The target is a phasin domain-containing protein.

Target sequence: MYTDIFKTFNDQTEKTFGPLYQYNQLVAKNFTALTNLQLEAARQYADIGLAQLQANSQIRDVQGLVASGAKQLETMTRISQQMIEDGKKLAELSQEFKAALESLAADANKG

Starting minibinder sequence: MKLVKKIVKKVDKFVEDDDDSPKKMDKFQKLMKKTQKDIKDAIDNVDDDDDDDVEDIAAALLLAPELLIYAYNHALL

Structure prediction before any mutation:
Amino acid sequence: MYTDIFKTFNDQTEKTFGPLYQYNQLVAKNFTALTNLQLEAARQYADIGLAQLQANSQIRDVQGLVASGAKQLETMTRISQQMIEDGKKLAELSQEFKAALESLAADANKG
Amino acid sequence: MKLVKKIVKKVDKFVEDDDDSPKKMDKFQKLMKKTQKDIKDAIDNVDDDDDDDVEDIAAALLLAPELLIYAYNHALL
Repeated sequence: MYTDIFKTFNDQTEKTFGPLYQYNQLVAKNFTALTNLQLEAARQYADIGLAQLQANSQIRDVQGLVASGAKQLETMTRISQQMIEDGKKLAELSQEFKAALESLAADANKG
Repeated sequence: MKLVKKIVKKVDKFVEDDDDSPKKMDKFQKLMKKTQKDIKDAIDNVDDDDDDDVEDIAAALLLAPELLIYAYNHALL
């Protein structure tokens, strides 16, 4: 009898708070992933900006422009690839989040 | 500063385009490739007698990454 009462209480608690807990965990996961992505990108872009500033300060004439410009364009290519990869990762996170919300909404409607 | 203005105009047009994420990233890739091509063409055609061309290209090299980062963040947020 006492064991049955505790089991019934735990089952009801899980049924009531399970979807809310899952929602909060999903939000925290997505916020963490987004925040980490933005912080990593900001650090990389700041490092690149400092390197570009230093390279740009050496440009005095056409010869200096040609010598430094090719390297700076190569750096922009590297940034471009990183941005595309970050965008793909964000798109994957957004799709997972959307799918999880739709699943929670479906359960709520049935329940 | 003709090159810088051209880049800024294209970034503004990209930012004004209210598009969904998958197509927006394809458009961003096109913006990046066109910006790189414009700068490369300017370097290849730089006038030896025109210090303003050198300054314009140097400004574009410095500012273009920042403008692309701005456009990228707009596409994500």

All structures and outcomes described here were computed, and none rests on a binding measurement.

The first variant combined Q29A in the binder's second helix with L62Y in its third, and was predicted to bind about as well as the starting design. Neither could be placed reliably on the target, so there were no contacts to compare. The starting design remained the running best.

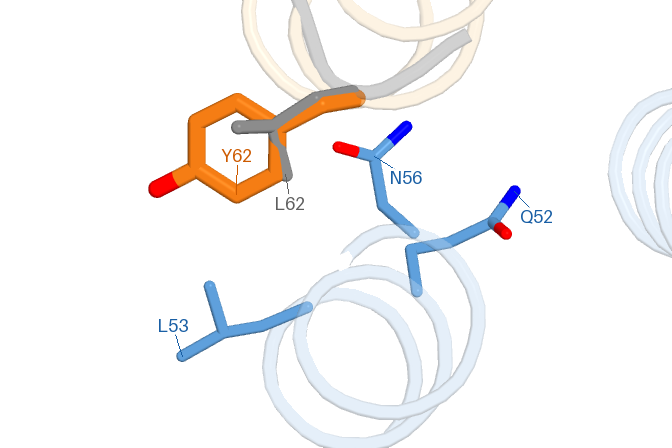
L62Y is shown near target Gln52, Leu53 and Asn56, with the old side chain gray, the new one orange and the target's residues blue, as in every close-up. These views use one predicted model apiece and draw its polar contacts as dashes; some don't hold up in repeat predictions, and the text doesn't count them.

L61Y in the third helix, with L77Q at the binder's C-terminus, also left predicted binding about the same. The model again found no dependable arrangement, so the result said little about either position, and both leucines stayed.

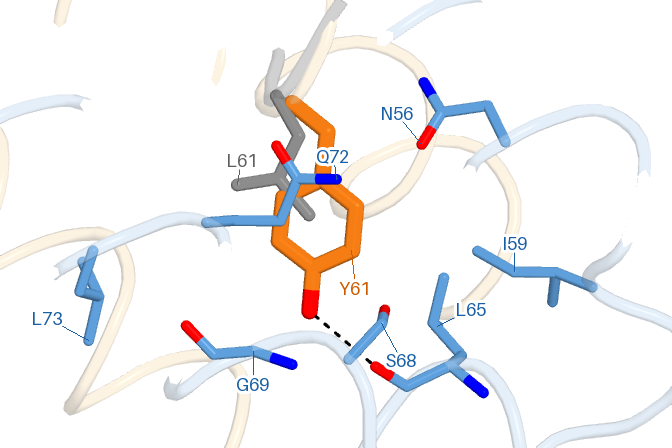
L61Y is shown with target Asn56, Leu65, Gln72 and Leu73.

With D48E in a loop and I69L in the third helix, the binder was predicted to bind far better, and a well-defined complex appeared. Binder Glu48 lay against target Val62, while binder Leu69 rested on target Ala41, Ala42 and Tyr45. Leucine branches farther from the backbone than isoleucine and favors helices more, which may have helped it fit over the small alanines, although the two substitutions were not tested separately. This variant became the running best.

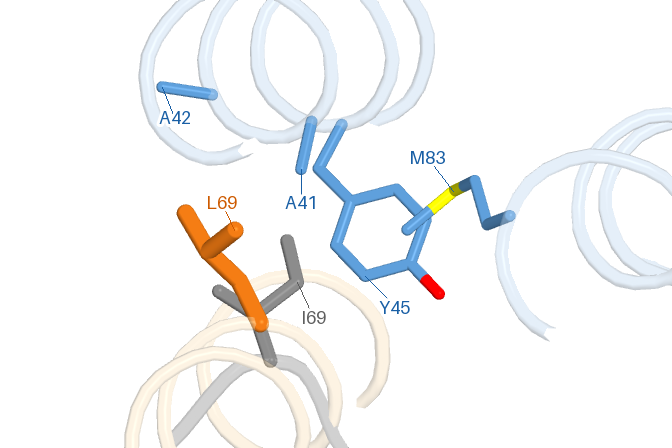
I69L is shown with target Ala41, Ala42, Tyr45 and Met83.

M32A in the second helix and V54I in the third made little difference to predicted binding. Binder Met32 had covered target Met76 and Ser80, whereas alanine only grazed Ser80. At binder position 54, isoleucine turned a faint contact with target Val62 into a firmer one. Binder Ala64 also met target Met76, so losses and gains may have balanced. Neither substitution was kept.

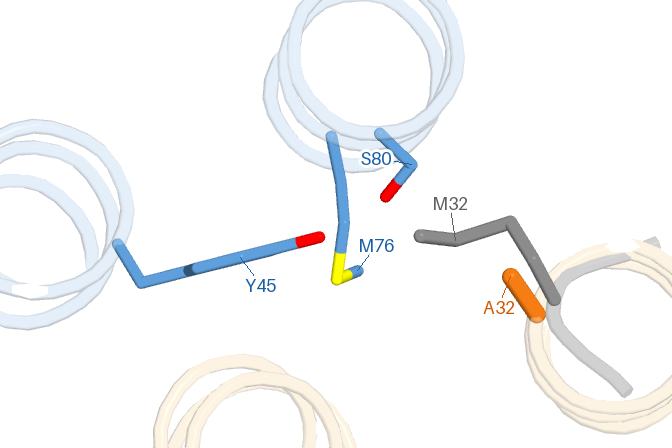
M32A is shown with target Tyr45, Met76 and Ser80.

The variant carrying Q29E and P65E was far less likely to bind, by the model, and lost its defined placement. In the running best, binder Gln29 touched target Ile84, and binder Pro65, in the third helix, nestled against target Ile48 and Gln72. Glutamate at 65 would bring a charge into a close, largely nonpolar contact, a plausible cause of the decline. The pair was discarded.

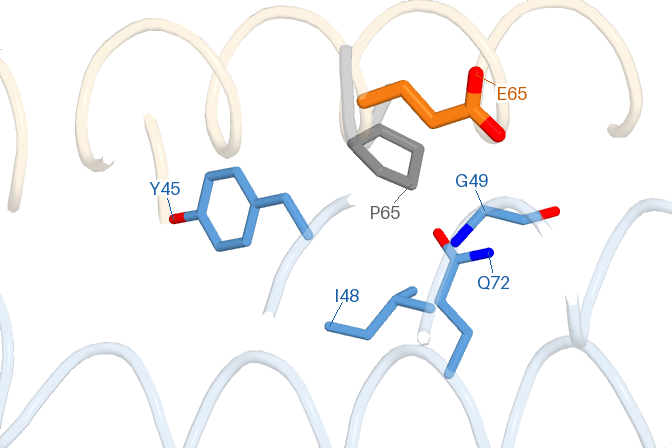
P65E, laid onto the earlier design's pose, is shown with target Tyr45, Ile48, Gly49 and Gln72.

Next came I43V in the second helix with L77G, a variant predicted to bind worse. Binder Ile43 had spanned target Val66 and Gly69, but the shorter valine reached only Val66. Glycine, having no side chain, gave up the contact between binder Leu77 and target Leu34. Both substitutions removed hydrophobic surface, so either could have contributed, and the running best stood.

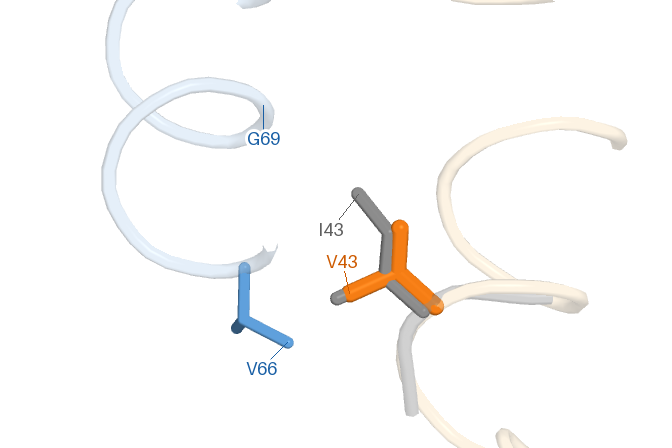
I43V is shown with target Val66 and Gly69.

The model also rated P22V, early in the second helix, with L69A as less likely to bind. Binder Pro22 had rested on target Ala91, while valine merely brushed target Gln95. Binder Ala69 kept target Tyr45 but no longer reached Ala41 or Ala42. Target alanines offer little bulk of their own, so this patch probably needed a larger partner. Neither change went forward.

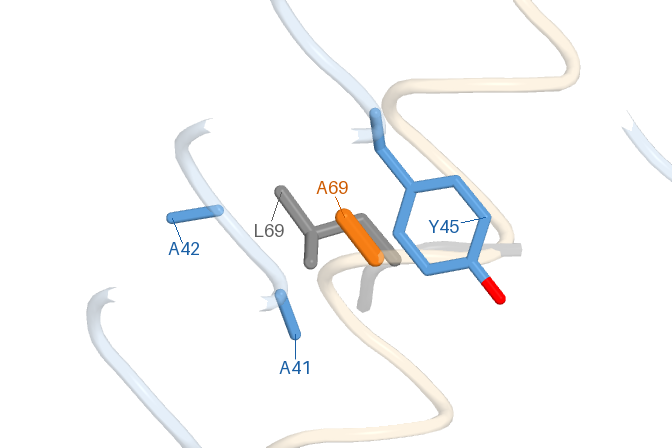
L69A is shown with target Ala41, Ala42 and Tyr45.

Pairing P65L with L69V gave a variant predicted to bind far worse. Binder Leu65 met target Gln52, Met76 and Ile79 in place of Ile48 and Gln72, and binder Val69 exchanged the target alanines for Met83 while keeping Tyr45. The whole binder shifted, losing the salt bridge from its Asp26 to target Lys88. The new hydrophobic contacts apparently reflected a poorer fit, and the variant was dropped. Both replacements of Pro65 were larger than proline, hinting at limited room there.

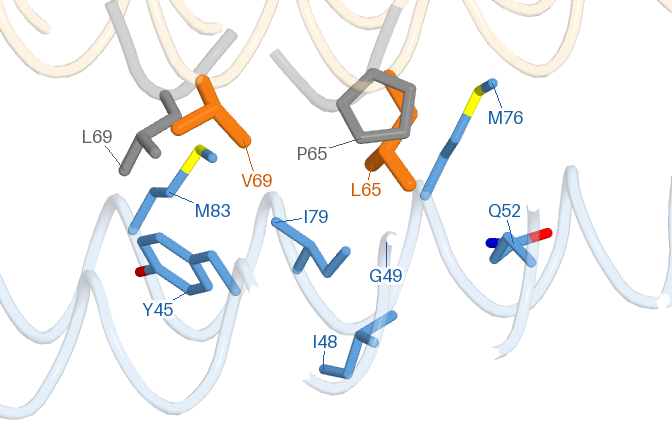
P65L and L69V are shown with target Tyr45, Ile48, Gln52, Met76, Ile79 and Met83.

S21M, just before the second helix, together with Q29E and L62T, was predicted to bind worse. Each nevertheless added a contact: binder Met21 reached target Leu90, binder Glu29 formed a salt bridge with target Lys88, and binder Thr62 hydrogen-bonded to target Asn56 while still touching Leu53. Meanwhile, binder Met25 lost target Ile84 and binder Met32 lost target Met76. Polar bonds must compete with water and may not have repaid that lost packing, so the running best was unchanged. Because the complex survived with Glu29, P65E looked the likelier cause of the earlier collapse.

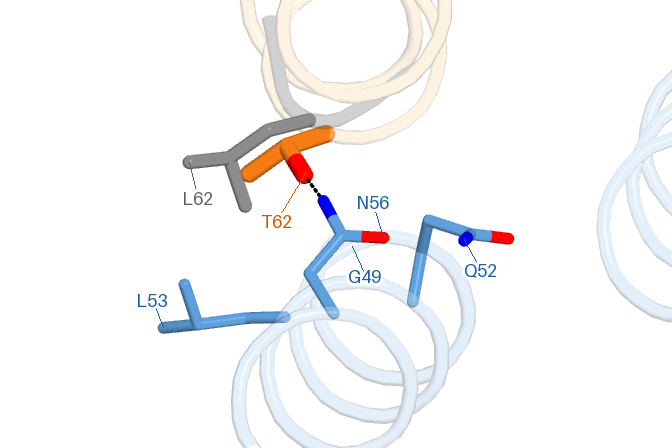
L62T is shown with target Gly49, Gln52, Leu53 and Asn56.

A variant with I7V in the first helix, L62F and L69I was far less likely to bind, by the model, which could no longer position it with confidence. Binder Ile7 had made no lasting target contact, but binder Leu62 had lain against target Leu53 and binder Leu69 over the alanine patch. Isoleucine at 69 had also been present in every early design that lacked a defined complex, although crowding by Phe62 could not be excluded. All three substitutions were set aside.

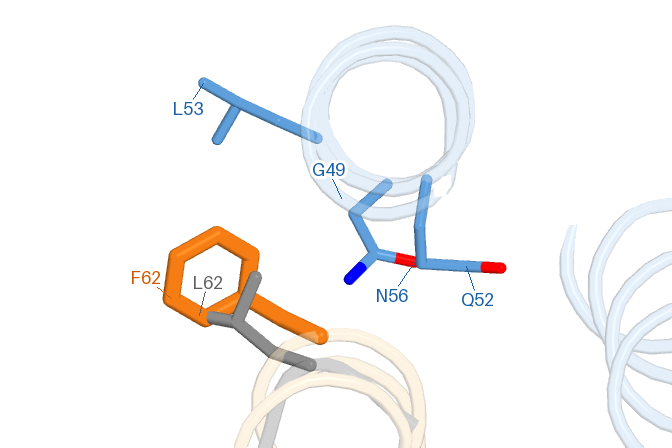
L62F is shown with target Gly49, Gln52, Leu53 and Asn56.

Predicted binding was about the same after I43L and L76T. Binder Leu43 covered target Val66 and Gly69 just as isoleucine had. At the end of the third helix, binder Thr76 kept the leucine's contacts with target Leu37 and Leu90, lost Leu34 and gained a hydrogen bond to target Gln38. This looked like an even trade, and the running best was retained.

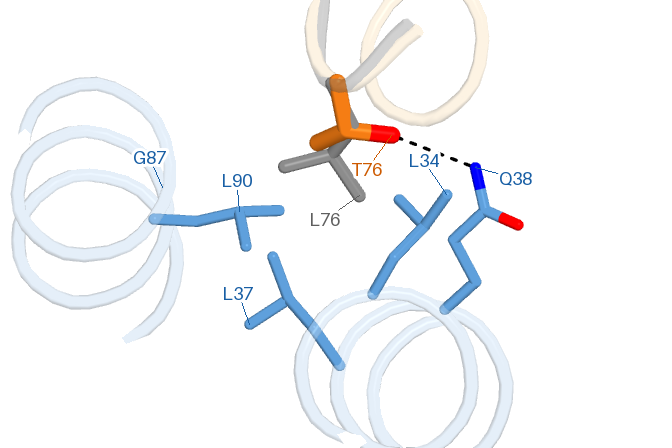
L76T is shown with target Leu34, Leu37, Gln38 and Leu90.

The combination of Q36I in the second helix with L69F and Y72F in the third was predicted to bind better. Binder Ile36 replaced the glutamine's hydrogen bonds to target Thr77 and the Leu73 backbone with nonpolar contact across Leu73, Met76 and Thr77. Binder Phe69 offered a broader surface to the same target Ala41, Ala42 and Tyr45. Binder Phe72 lost the tyrosine's hydrogen bond to the target Met83 backbone but lay against Leu37 as well as Ala41 and Met83. The result alone could not apportion credit, and all three entered the new running best.

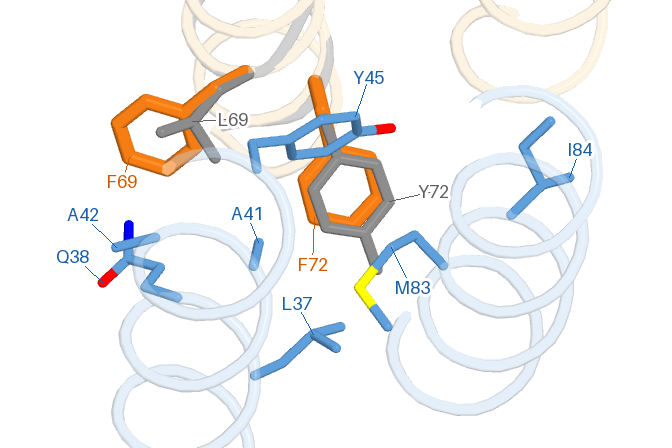
Y72F and L69F are shown with target Leu37, Ala41, Ala42, Tyr45 and Met83.

Adding D47T in a loop and L76I made the binder more likely to bind, by the model. Binder Asp47 had held no consistent contact, and threonine only skimmed target Val62. Binder Ile76 retained target Leu34 and Leu37 and extended to Gln38 and Leu90. Fuller coverage of this leucine cluster could explain the gain, as could removal of a charge from the acidic loop. Both substitutions were carried forward.

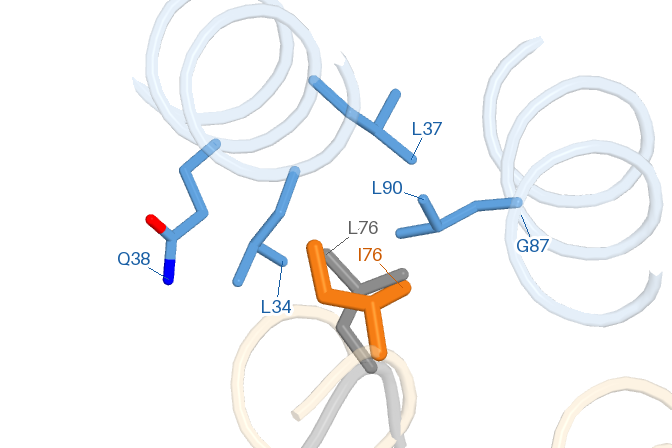
L76I is shown with target Leu34, Leu37, Gln38 and Leu90.

I43H with I57V, the latter in the third helix, was predicted to bind far worse. Binder His43 kept target Val66 and Gly69, added Leu65, Ala70 and Leu73, and hydrogen-bonded to the Leu65 backbone. Binder Val57 still touched target Leu65, as isoleucine had. Farther away, however, binder Met25 and Asp26 both lost target Lys88, and binder Phe28 lost target Ile84. The bulky, polar ring may have pushed the second helix out of position. The pair was not kept.

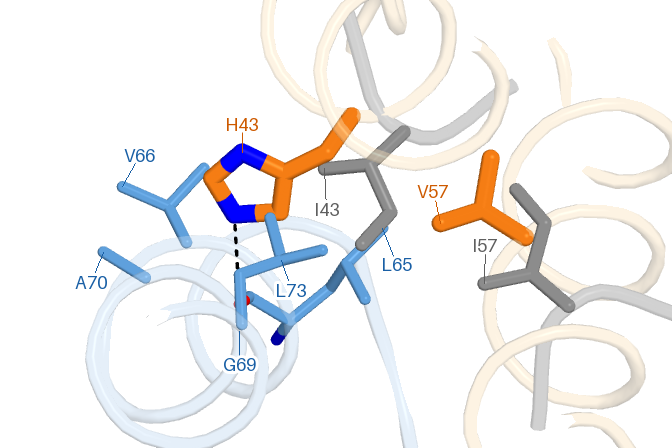
I43H and I57V are shown with target Leu65, Val66, Gly69, Ala70 and Leu73.

With L62F, F69V and F72Q, the binder became far less likely to bind, by the model, and no reliable complex remained. Two aromatic rings that had covered the target surface from Leu37 to Tyr45 and across to Met83 gave way to a small side chain and a polar one, while the partner of target Leu53 grew larger. Any of these could have done harm, and the running best stayed in place.

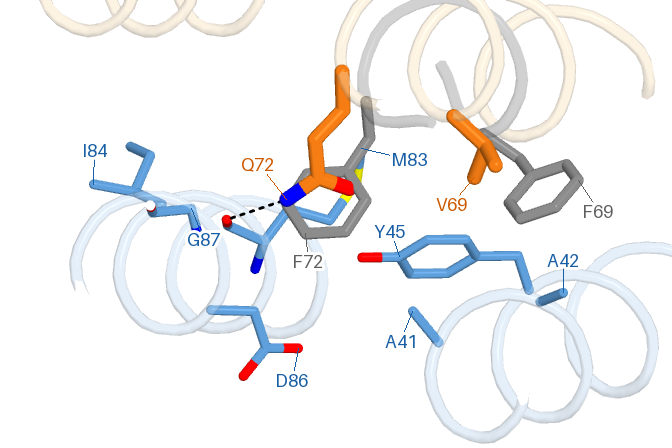
F72Q and F69V are shown with target Ala41, Ala42, Tyr45 and Met83.

The reversions I36Q and F72Y left the binder about as likely to bind as the running best. Binder Gln36 regained its hydrogen bond to the target Leu73 backbone but lost Thr77. Binder Tyr72 preserved the ring's contacts and hydrogen-bonded to the backbones of target Met83 and Gly87. Since undoing both cost little, L69F was probably the main source of the earlier three-substitution gain. Ile36 and Phe72 were retained.

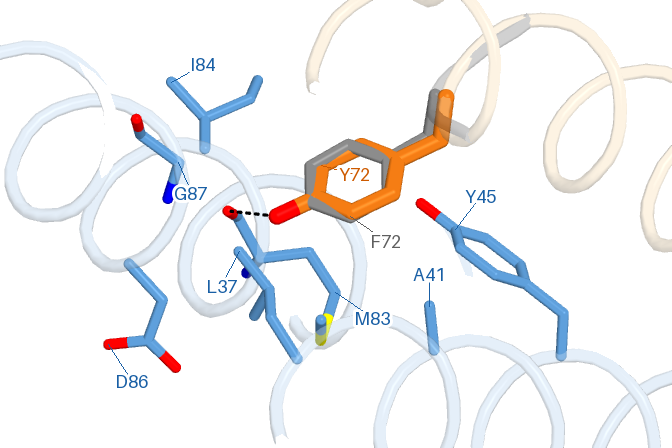
F72Y is shown with target Leu37, Ala41, Met83 and Gly87.

For A58F and L61V in the third helix, the model predicted far worse binding and could not settle on a placement. Binder Ala58 had been close enough to target Asn56 for a backbone hydrogen bond. Binder Leu61 had reached target Gln52, Gly69, Gln72 and Leu73, with its own backbone bonded to Gln72. Phenylalanine may have obstructed this close approach, or valine may have been too short to fill the space. Both were discarded.

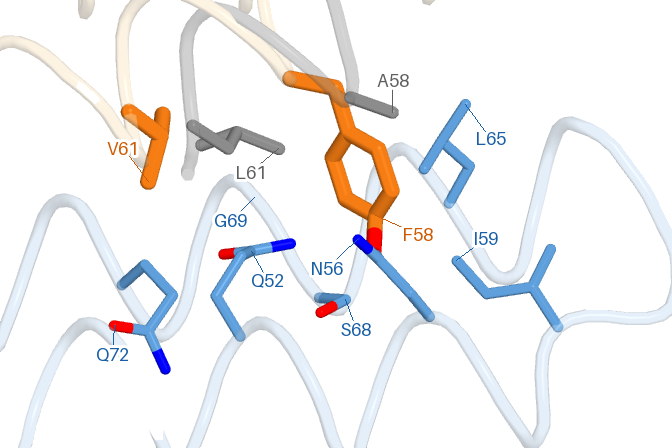
L61V and A58F are shown with target Gln52, Asn56, Leu65, Gly69 and Gln72.

M25L, I39T and K40M, all in the second helix, were together predicted to bind far worse, with no trustworthy complex. Binder Met25 had stretched across target Ile84, Gly87 and Lys88, while binder Ile39 and Lys40 both touched target Leu73. Branched leucine may not have followed methionine's path, and threonine reduced the nonpolar surface facing Leu73, but the individual effects were unresolved. None was adopted.

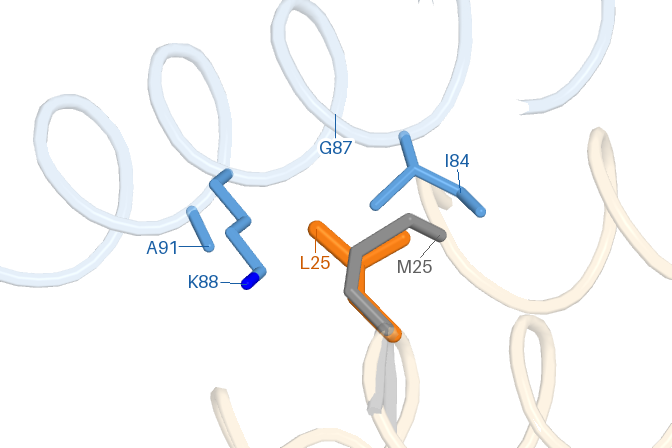
M25L, laid onto the earlier design's pose, is shown with target Ile84, Gly87, Lys88 and Ala91.

The best design overall carried Q36I, D47T, D48E, I69F, Y72F and L76I. It formed a confidently modelled interface and was predicted to bind far better than the starting design.

Final sequence: MKLVKKIVKKVDKFVEDDDDSPKKMDKFQKLMKKTIKDIKDAIDNVTEDDDDDVEDIAAALLLAPELLFYAFNHAIL

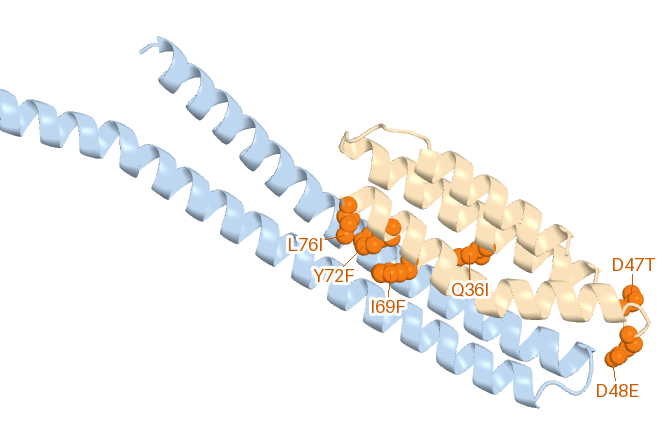
The final complex is shown with the target pale blue, the binder pale orange and the side chains that differ from the start as orange spheres.

Overall, the predictions favored a long, mostly hydrophobic interface carried by the binder's second and third helices. In the third, they favored phenylalanine or, apparently less strongly, leucine at 69 over target Ala41, Ala42 and Tyr45; an aromatic ring at 72 against target Leu37, Ala41 and Met83; and isoleucine at 76 among target Leu34, Leu37 and Leu90. Compact Ala58 and Pro65, with leucines at 61 and 62, suited the middle of the site.

In the second helix, the favored designs kept Met25 on target Ile84, Asp26 paired with target Lys88, Ile39 on target Leu73, and isoleucine or leucine at 43 over target Val66 and Gly69. Position 36 accepted isoleucine or glutamine, and the neighboring loop held Thr47 and Glu48 beside target Val62.

Because substitutions always came in groups, these preferences remained inferences. The predictions argued against small or β-branched residues at 69, added bulk or charge at 65, large rings at 43, 58 or 62, and extra hydrogen bonds gained at the expense of existing hydrophobic packing.